# Editing a minibinder against a BlaI/MecI/CopY family regulator

The target, a BlaI/MecI/CopY family transcriptional regulator from Stappiaceae: MEQQYAVASSRELRQQRKAAMLLELHEKITEMLVDISPKLTLDEVMIRQIIYIHDAKNIETDINSFPSFIDLNKTSINRKLNKLVELDYIKRTKKGRKYIYNTSDSVLRTEHKNEEGTDIVDPIFDQIVDMIDTLIRE

The starting binder, 63 residues long: MRFILRFFSAFIDFLKIYAKENPESADRAERLIPAMSKAIPVVKDVSEDFPFFDDDDDRDRRH

A model of the two together, with the target as the first chain:
Amino acid sequence: MEQQYAVASSRELRQQRKAAMLLELHEKITEMLVDISPKLTLDEVMIRQIIYIHDAKNIETDINSFPSFIDLNKTSINRKLNKLVELDYIKRTKKGRKYIYNTSDSVLRTEHKNEEGTDIVDPIFDQIVDMIDTLIRE
Amino acid sequence: MRFILRFFSAFIDFLKIYAKENPESADRAERLIPAMSKAIPVVKDVSEDFPFFDDDDDRDRRH
């Protein structure tokens, strides 16, 4: 009886450990993304990163580009876009009847370093690789 | 907890751009990209065992 219970619990515990590790990984990546963006919330960071990725891929970005990534209504997304424009992380251009959003020229490289110029991202990347290696071995 | 699969996929795309723009960190980013890609199937496998684990899979995919 205890051995059968232990075997079933071991399989269930392994899947629960994988779920917990995935949540820890999500939290670690979230912490990094917020740490490199000290004036922004996570949603604002995600919006900026989507615009950045779209620019790199030559994909045009408008207000309809975000709902598949962010569970916010258009009013909330638009408020966050306005903040990003005000902070000069992105720029807004009117094209016909809609606004198009692009990354501003000026700031991306400095966000991965602290005020002393020390890279805050590289040690976190090493931690994330180690977390994934542990996850895969489970 | 919400949108874990999309979040990881977006992070992979972020890492590709980051590596191009930050040469001093490119080797670490390029190691992390394939590692994150291995985590994607684990998210899917765990989500099948725990239906509310990734809200994106439950909310948008009713069959």

The site is mostly helical. The binder's first helix lies against target residues including Leu22, His26, Ile29, Leu33 and Tyr52. Its second runs from target Asp122 and Phe125, past Ile132, to Gln15.

All structures and outcomes here come from computational prediction, and real binding may differ. Each round edits the incumbent, the best binder so far, and is compared with it.

## Round 1: aspartate 45 to asparagine

Predicted affinity is essentially unchanged. Both side chains hydrogen-bond to target Gln15 from the second helix, which suggests that this contact needs no charge. Asp45 stays.

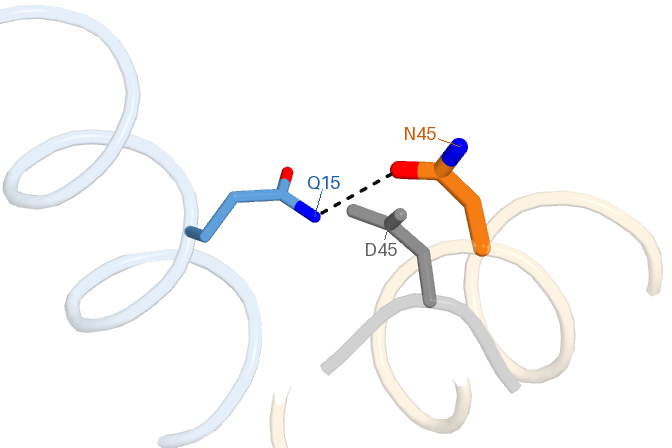
Aspartate 45 to asparagine beside Gln15, with the old side chain gray, the new one orange and target residues blue. The close-ups each come from a single predicted structure, whose polar contacts are dashed; the discussion ignores those that don't recur across predictions.

## Round 2: alanine 39 to tryptophan

Predicted affinity decreases sharply, and the binder no longer has a reliable placement. Ala39, in the second helix, only grazes target Leu25 and Leu135, but there is probably too little room for a bulky indole ring. The edit is dropped.

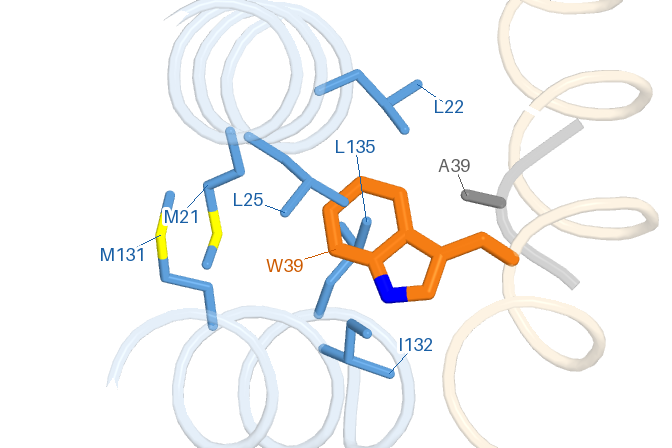
Alanine 39 to tryptophan near target Leu25, Ile132 and Leu135.

## Round 3: arginine 6 to lysine, phenylalanine 8 to isoleucine, phenylalanine 11 to tryptophan, arginine 28 to leucine

A large decrease in predicted affinity follows, with no trustworthy complex to inspect. In the incumbent, Phe8 and Phe11 both press on target Ile29, while Arg28 forms salt bridges with target Asp122 and Asp126. Reshaping the core or removing that charge could each be costly. None is kept.

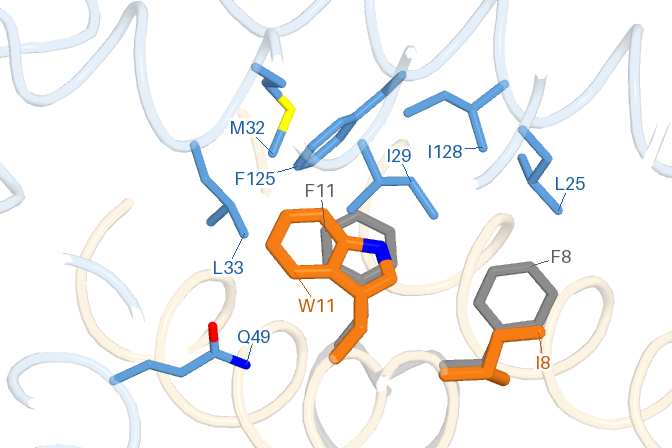
Phenylalanine 11 to tryptophan and phenylalanine 8 to isoleucine around target Leu25, Ile29 and Met32.

## Round 4: phenylalanine 3 to glutamine, isoleucine 17 to threonine, tyrosine 18 to arginine, valine 43 to isoleucine

Predicted affinity decreases steeply, and the binding geometry becomes uncertain. Tyr18 had covered target His112, Val121 and Phe125, a largely nonpolar patch that may suit arginine poorly, though any of the edits could contribute. The incumbent stands.

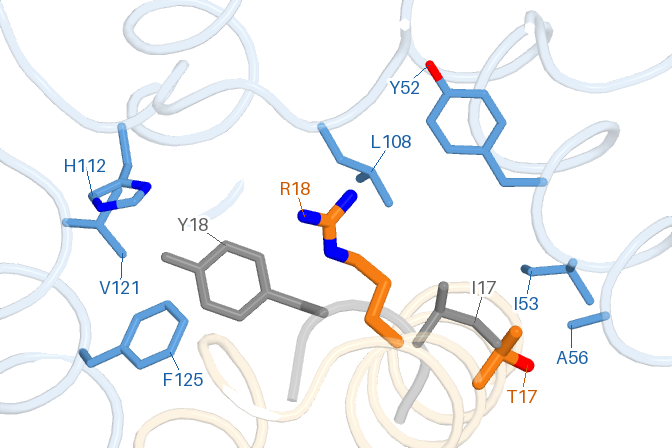
Tyrosine 18 to arginine and isoleucine 17 to threonine near target Tyr52, His112 and Phe125.

## Round 5: phenylalanine 14 to tryptophan

Predicted affinity increases. From the first helix, Phe14 rested only on target Leu33, whereas Trp14 also reaches Met32, Ile36, Tyr52 and Phe125. The larger ring appears to fill a pocket bordered by several target helices. Trp14 is carried forward.

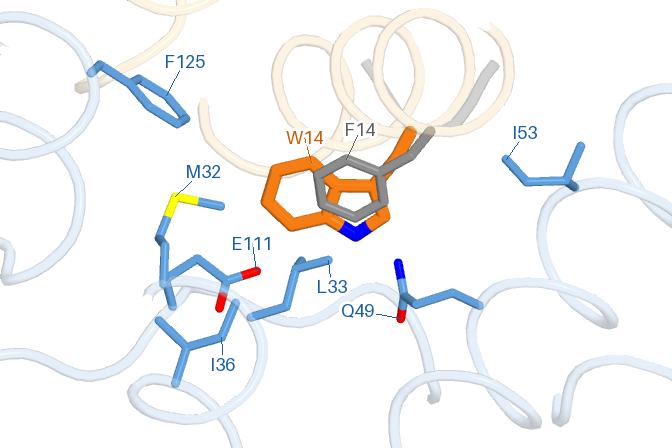
Phenylalanine 14 to tryptophan among target Met32, Leu33, Ile36 and Phe125.

## Round 6: phenylalanine 8 to tyrosine, aspartate 13 to glycine

The pair brings a large decrease in predicted affinity. Tyr8 gains a hydrogen bond to the backbone of target Leu22 but loses Ile29. Gly13 makes a backbone hydrogen bond to target Tyr52, yet glycine tends to destabilize helices. The new bonds apparently do not compensate, and both edits are discarded.

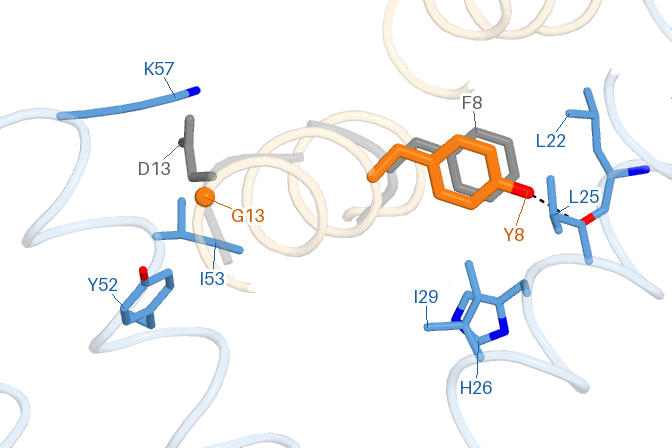
Phenylalanine 8 to tyrosine and aspartate 13 to glycine near target Leu22, Ile29 and Tyr52.

## Round 7: arginine 6 to tyrosine

Predicted affinity holds level. Arg6, in the first helix, only brushes target Pro67, while Tyr6 lies against Ile50, Pro67 and Phe69. The added contact brings no evident benefit, and Arg6 remains.

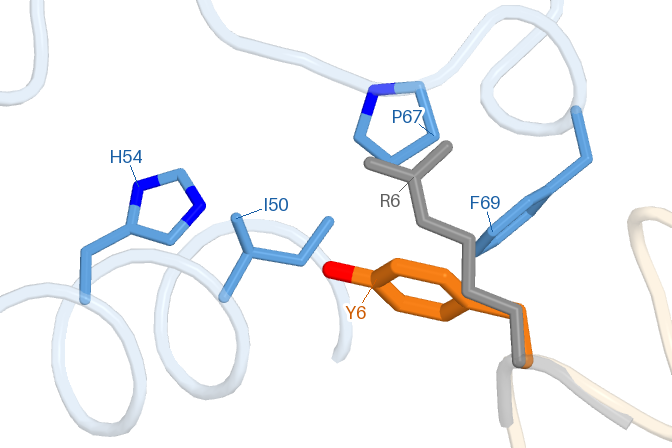
Arginine 6 to tyrosine beside target Ile50, Pro67 and Phe69.

## Round 8: phenylalanine 8 to tyrosine, alanine 35 to glycine, lysine 38 to histidine, phenylalanine 53 to threonine

Predicted affinity decreases greatly. Tyr8 again loses target Ile29, and Gly35 hardly reaches Ile132, though His38 preserves the contact with Ile136. In the binder's tail, Thr53 gives up the packing on target Ala19, Leu22 and Leu23. These hydrophobic losses plausibly add up, and the set is rejected.

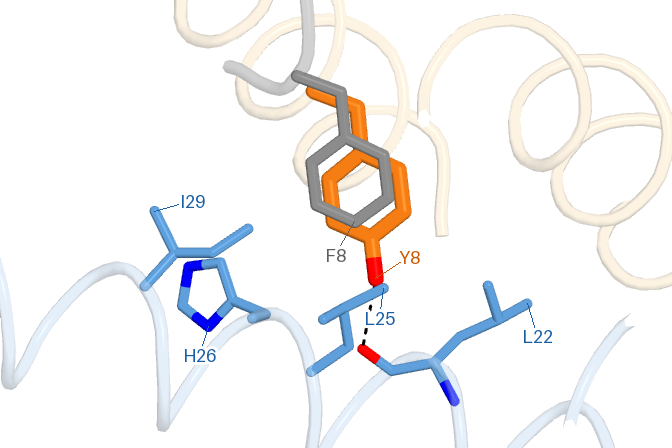
Phenylalanine 8 to tyrosine against target Leu22, Leu25, His26 and Ile29.

## Round 9: aspartate 13 to serine, asparagine 22 to serine, arginine 28 to glutamine, alanine 29 to phenylalanine

Together these decrease predicted affinity. Gln28 offers a hydrogen bond to target Asp122 in place of salt bridges to Asp122 and Asp126. Phe29 settles on target Phe125, but binder Trp14 and Leu15 lose that ring. Either exchange could be responsible, and nothing is retained.

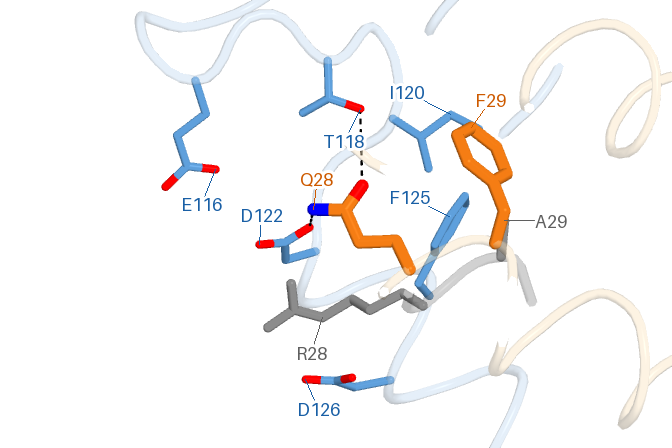
Arginine 28 to glutamine and alanine 29 to phenylalanine near target Asp122, Phe125 and Asp126.

## Round 10: aspartate 49 to valine

There is little change in predicted affinity. Val49 still touches target Gln15, but the salt bridge to Arg11 goes, as do the hydrogen bonds to Gln15 from binder positions 45 and 49. These bonds at the end of the second helix may be worth little because water competes for them. Asp49 stays.

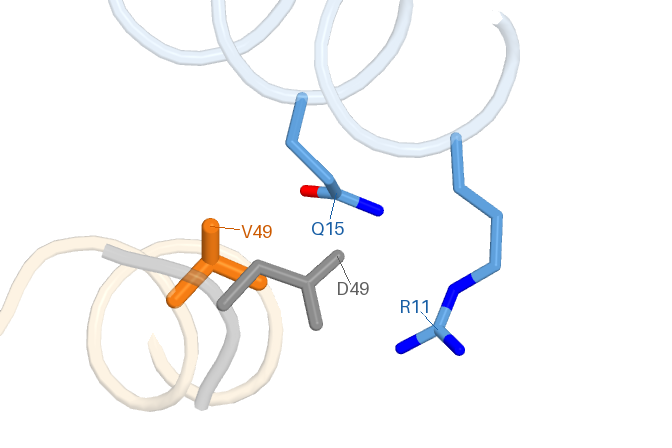
Aspartate 49 to valine beside target Arg11 and Gln15.

## Round 11: alanine 10 to methionine, glutamate 21 to aspartate

Predicted affinity increases with this pair. Ala10 touched only target Ile53, and the long, flexible Met10 adds Met46 and Phe69. At the end of the first helix, Asp21 trades packing on target Leu108 for a hydrogen bond to Tyr52. Binder Trp14 also gains a hydrogen bond to target Gln49. The credit cannot be divided, and both edits join the incumbent.

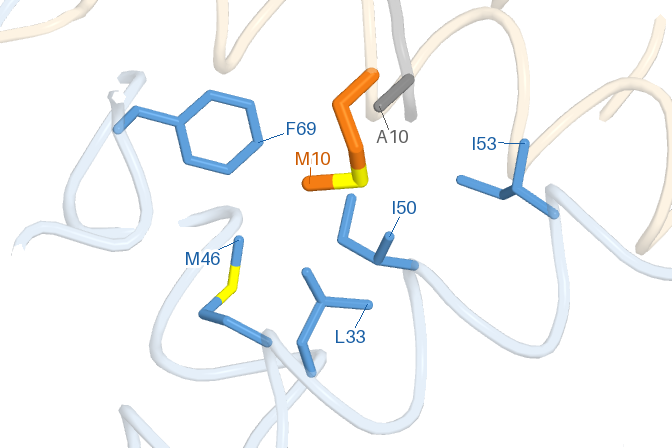
Alanine 10 to methionine among target Met46, Ile53 and Phe69.

## Round 12: phenylalanine 7 to tryptophan, aspartate 13 to glutamate, serine 25 to aspartate, phenylalanine 53 to arginine

The result is a steep decrease in predicted affinity. Trp7 exchanges target Met46 for Thr30 and Leu33, while binder Phe8 loses Ile29 and Trp14 loses Met32 and its Gln49 bond, hinting at crowding. Arg53 abandons the tail's hydrophobic patch. Glu13 preserves the salt bridge to target Lys57, and Asp25 bonds to His112 instead of Asp119. All are dropped.

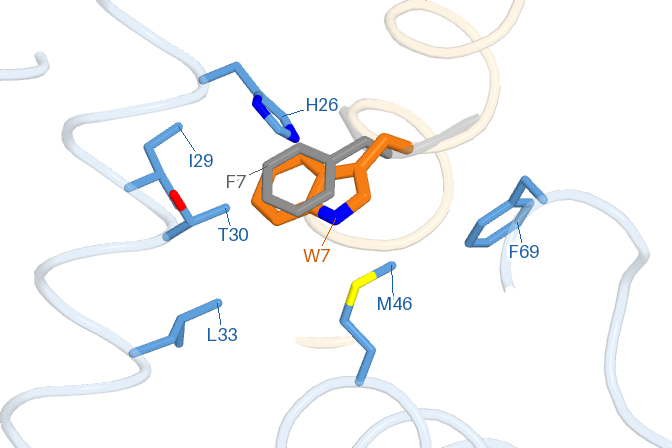
Phenylalanine 7 to tryptophan near target His26, Ile29, Leu33 and Met46.

## Round 13: aspartate 13 to valine, tyrosine 18 to leucine, valine 42 to isoleucine, phenylalanine 53 to tyrosine

Predicted affinity decreases by a wide margin. Leu18 only skims the surface that Tyr18 covered, and Val13 cannot pair with target Lys57. Ile42 and Tyr53 both lose target Leu22. The damage is probably shared, and the incumbent holds.

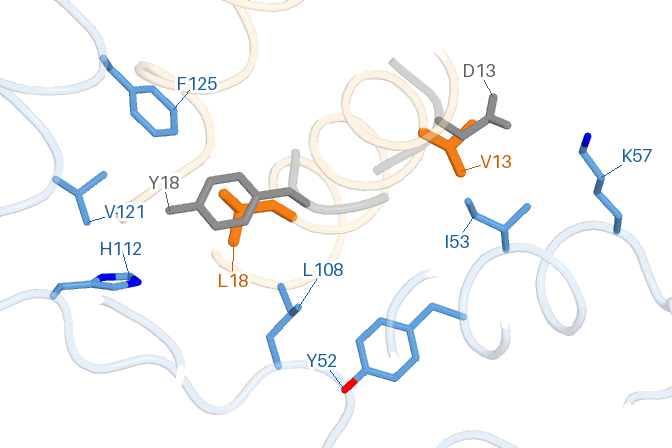
Tyrosine 18 to leucine and aspartate 13 to valine near target Lys57, His112 and Phe125.

## Round 14: phenylalanine 3 to alanine, phenylalanine 7 to tyrosine, phenylalanine 8 to leucine, asparagine 22 to glutamate

These edits sharply decrease predicted affinity. Tyr7 keeps its packing and adds hydrogen bonds to target Thr30. However, Leu8 retains only target Leu25, Ala3 leaves Ser68 and Phe69, and Glu22 largely withdraws from Thr110 and His112. Lost packing likely outweighs the new bonds. None survives.

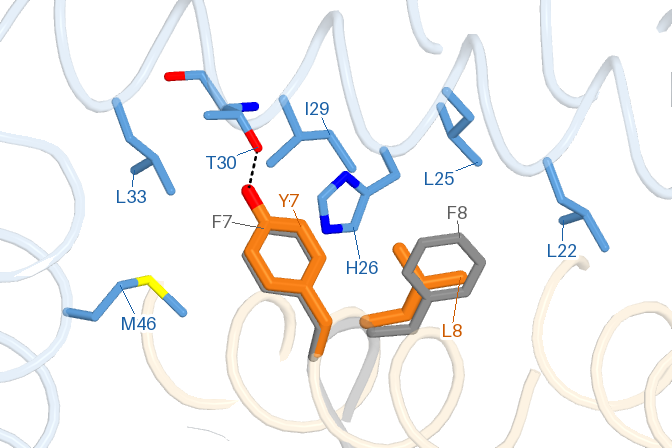
Phenylalanine 7 to tyrosine and phenylalanine 8 to leucine near target Leu25, Ile29 and Thr30.

## Round 15: phenylalanine 3 to glutamine, tyrosine 18 to tryptophan

Predicted affinity decreases. Trp18 keeps target Val121 and Phe125 but loses His112 and the hydrogen bond to Asp119, so a bigger ring seems to fit less well here. Gln3 holds target Phe69 but not Ser68, and may share the cost. Neither is kept.

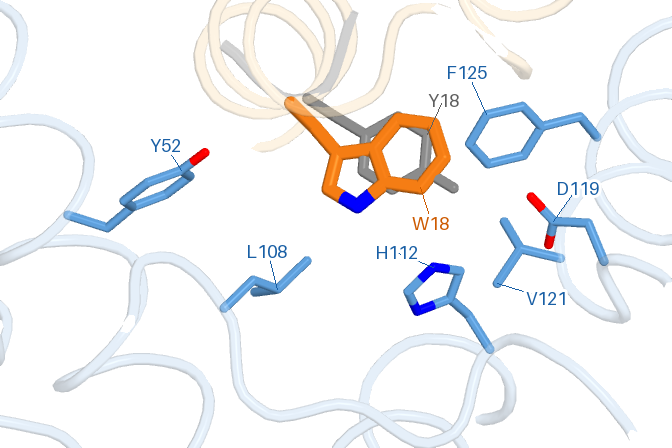
Tyrosine 18 to tryptophan beside target His112, Asp119, Val121 and Phe125.

## Round 16: phenylalanine 8 to leucine, phenylalanine 50 to tyrosine

A decrease in predicted affinity results. Leu8 again loses target Leu22, His26 and Ile29, while Tyr50, in the tail, swaps Gln16 for Glu12. An underfilled site at binder position 8 is the likelier cause. The incumbent remains.

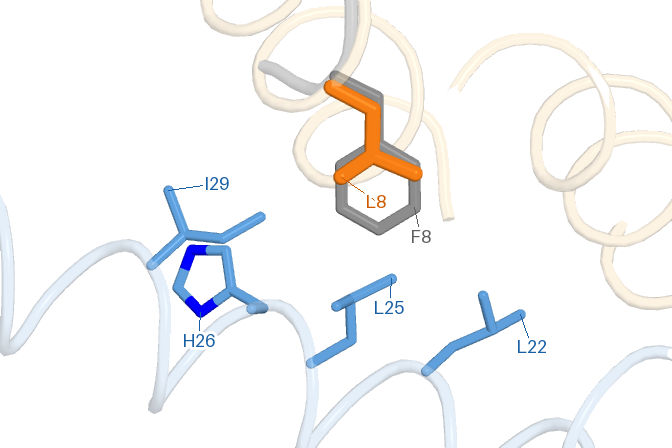
Phenylalanine 8 to leucine near target Leu22, Leu25, His26 and Ile29.

## Round 17: isoleucine 17 to alanine, asparagine 22 to histidine, phenylalanine 52 to glycine, arginine 61 to phenylalanine

Predicted affinity increases. In the loop between the helices, His22 hydrogen-bonds to target His112 and the Leu108 backbone, where Asn22 only packed against Thr110 and His112. Ala17 gives up target Ile53 and Ala56 but makes a backbone hydrogen bond to Tyr52. Phe61 finds target Phe69, and binder position 52 has no lasting contact either way. These gains appear to outweigh binder Asp21 approaching the like-charged target Glu111. All four are kept, with no single edit credited.

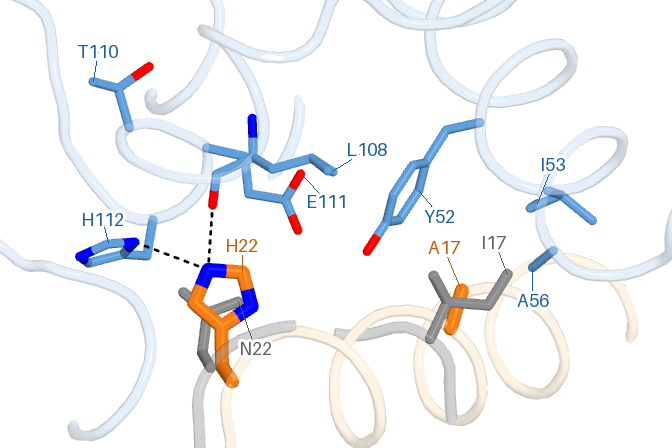
Asparagine 22 to histidine and isoleucine 17 to alanine near target Tyr52, Leu108 and His112.

## What the predictions favor

The best design combines the edits of rounds 5, 11 and 17, and its predicted affinity is far above that of the start: MRFILRFFSMFIDWLKAYAKDHPESADRAERLIPAMSKAIPVVKDVSEDFPGFDDDDDRDFRH

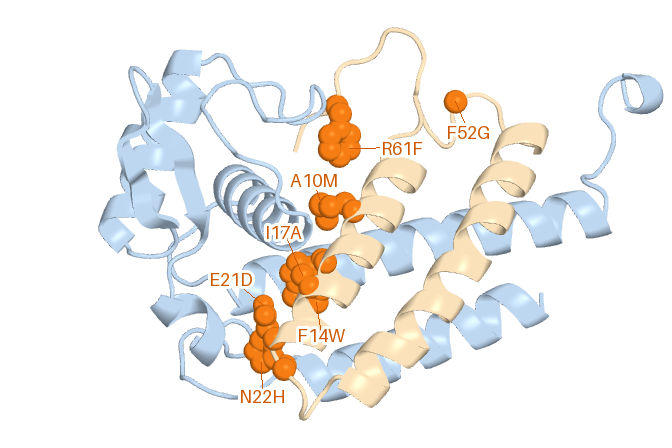
The final complex, with the target pale blue, the binder pale orange and changed side chains as orange spheres.

The predictions favor a hydrophobic first helix, with binder Phe7, Phe8 and Phe11 around target Ile29, and Tyr18 over target His112 and Phe125. Tryptophan at binder position 14 is the only individually demonstrated gain. Met10 with Asp21, and His22 with its companion edits, are supported as groups.

Elsewhere on the binder, the favored pattern is a small residue at 39, a positive Arg28 facing target Asp122 and Asp126, and Phe53 on target Leu22 and Leu23. Binder positions 6, 45 and 49 tolerate the substitutions tried.

The predictions argue against bulk at 39, and against trading snug aromatic packing for extra hydrogen bonds. Every design that replaces binder Phe7, Phe8, Tyr18 or Phe53 has lower predicted affinity, although each also carries other edits.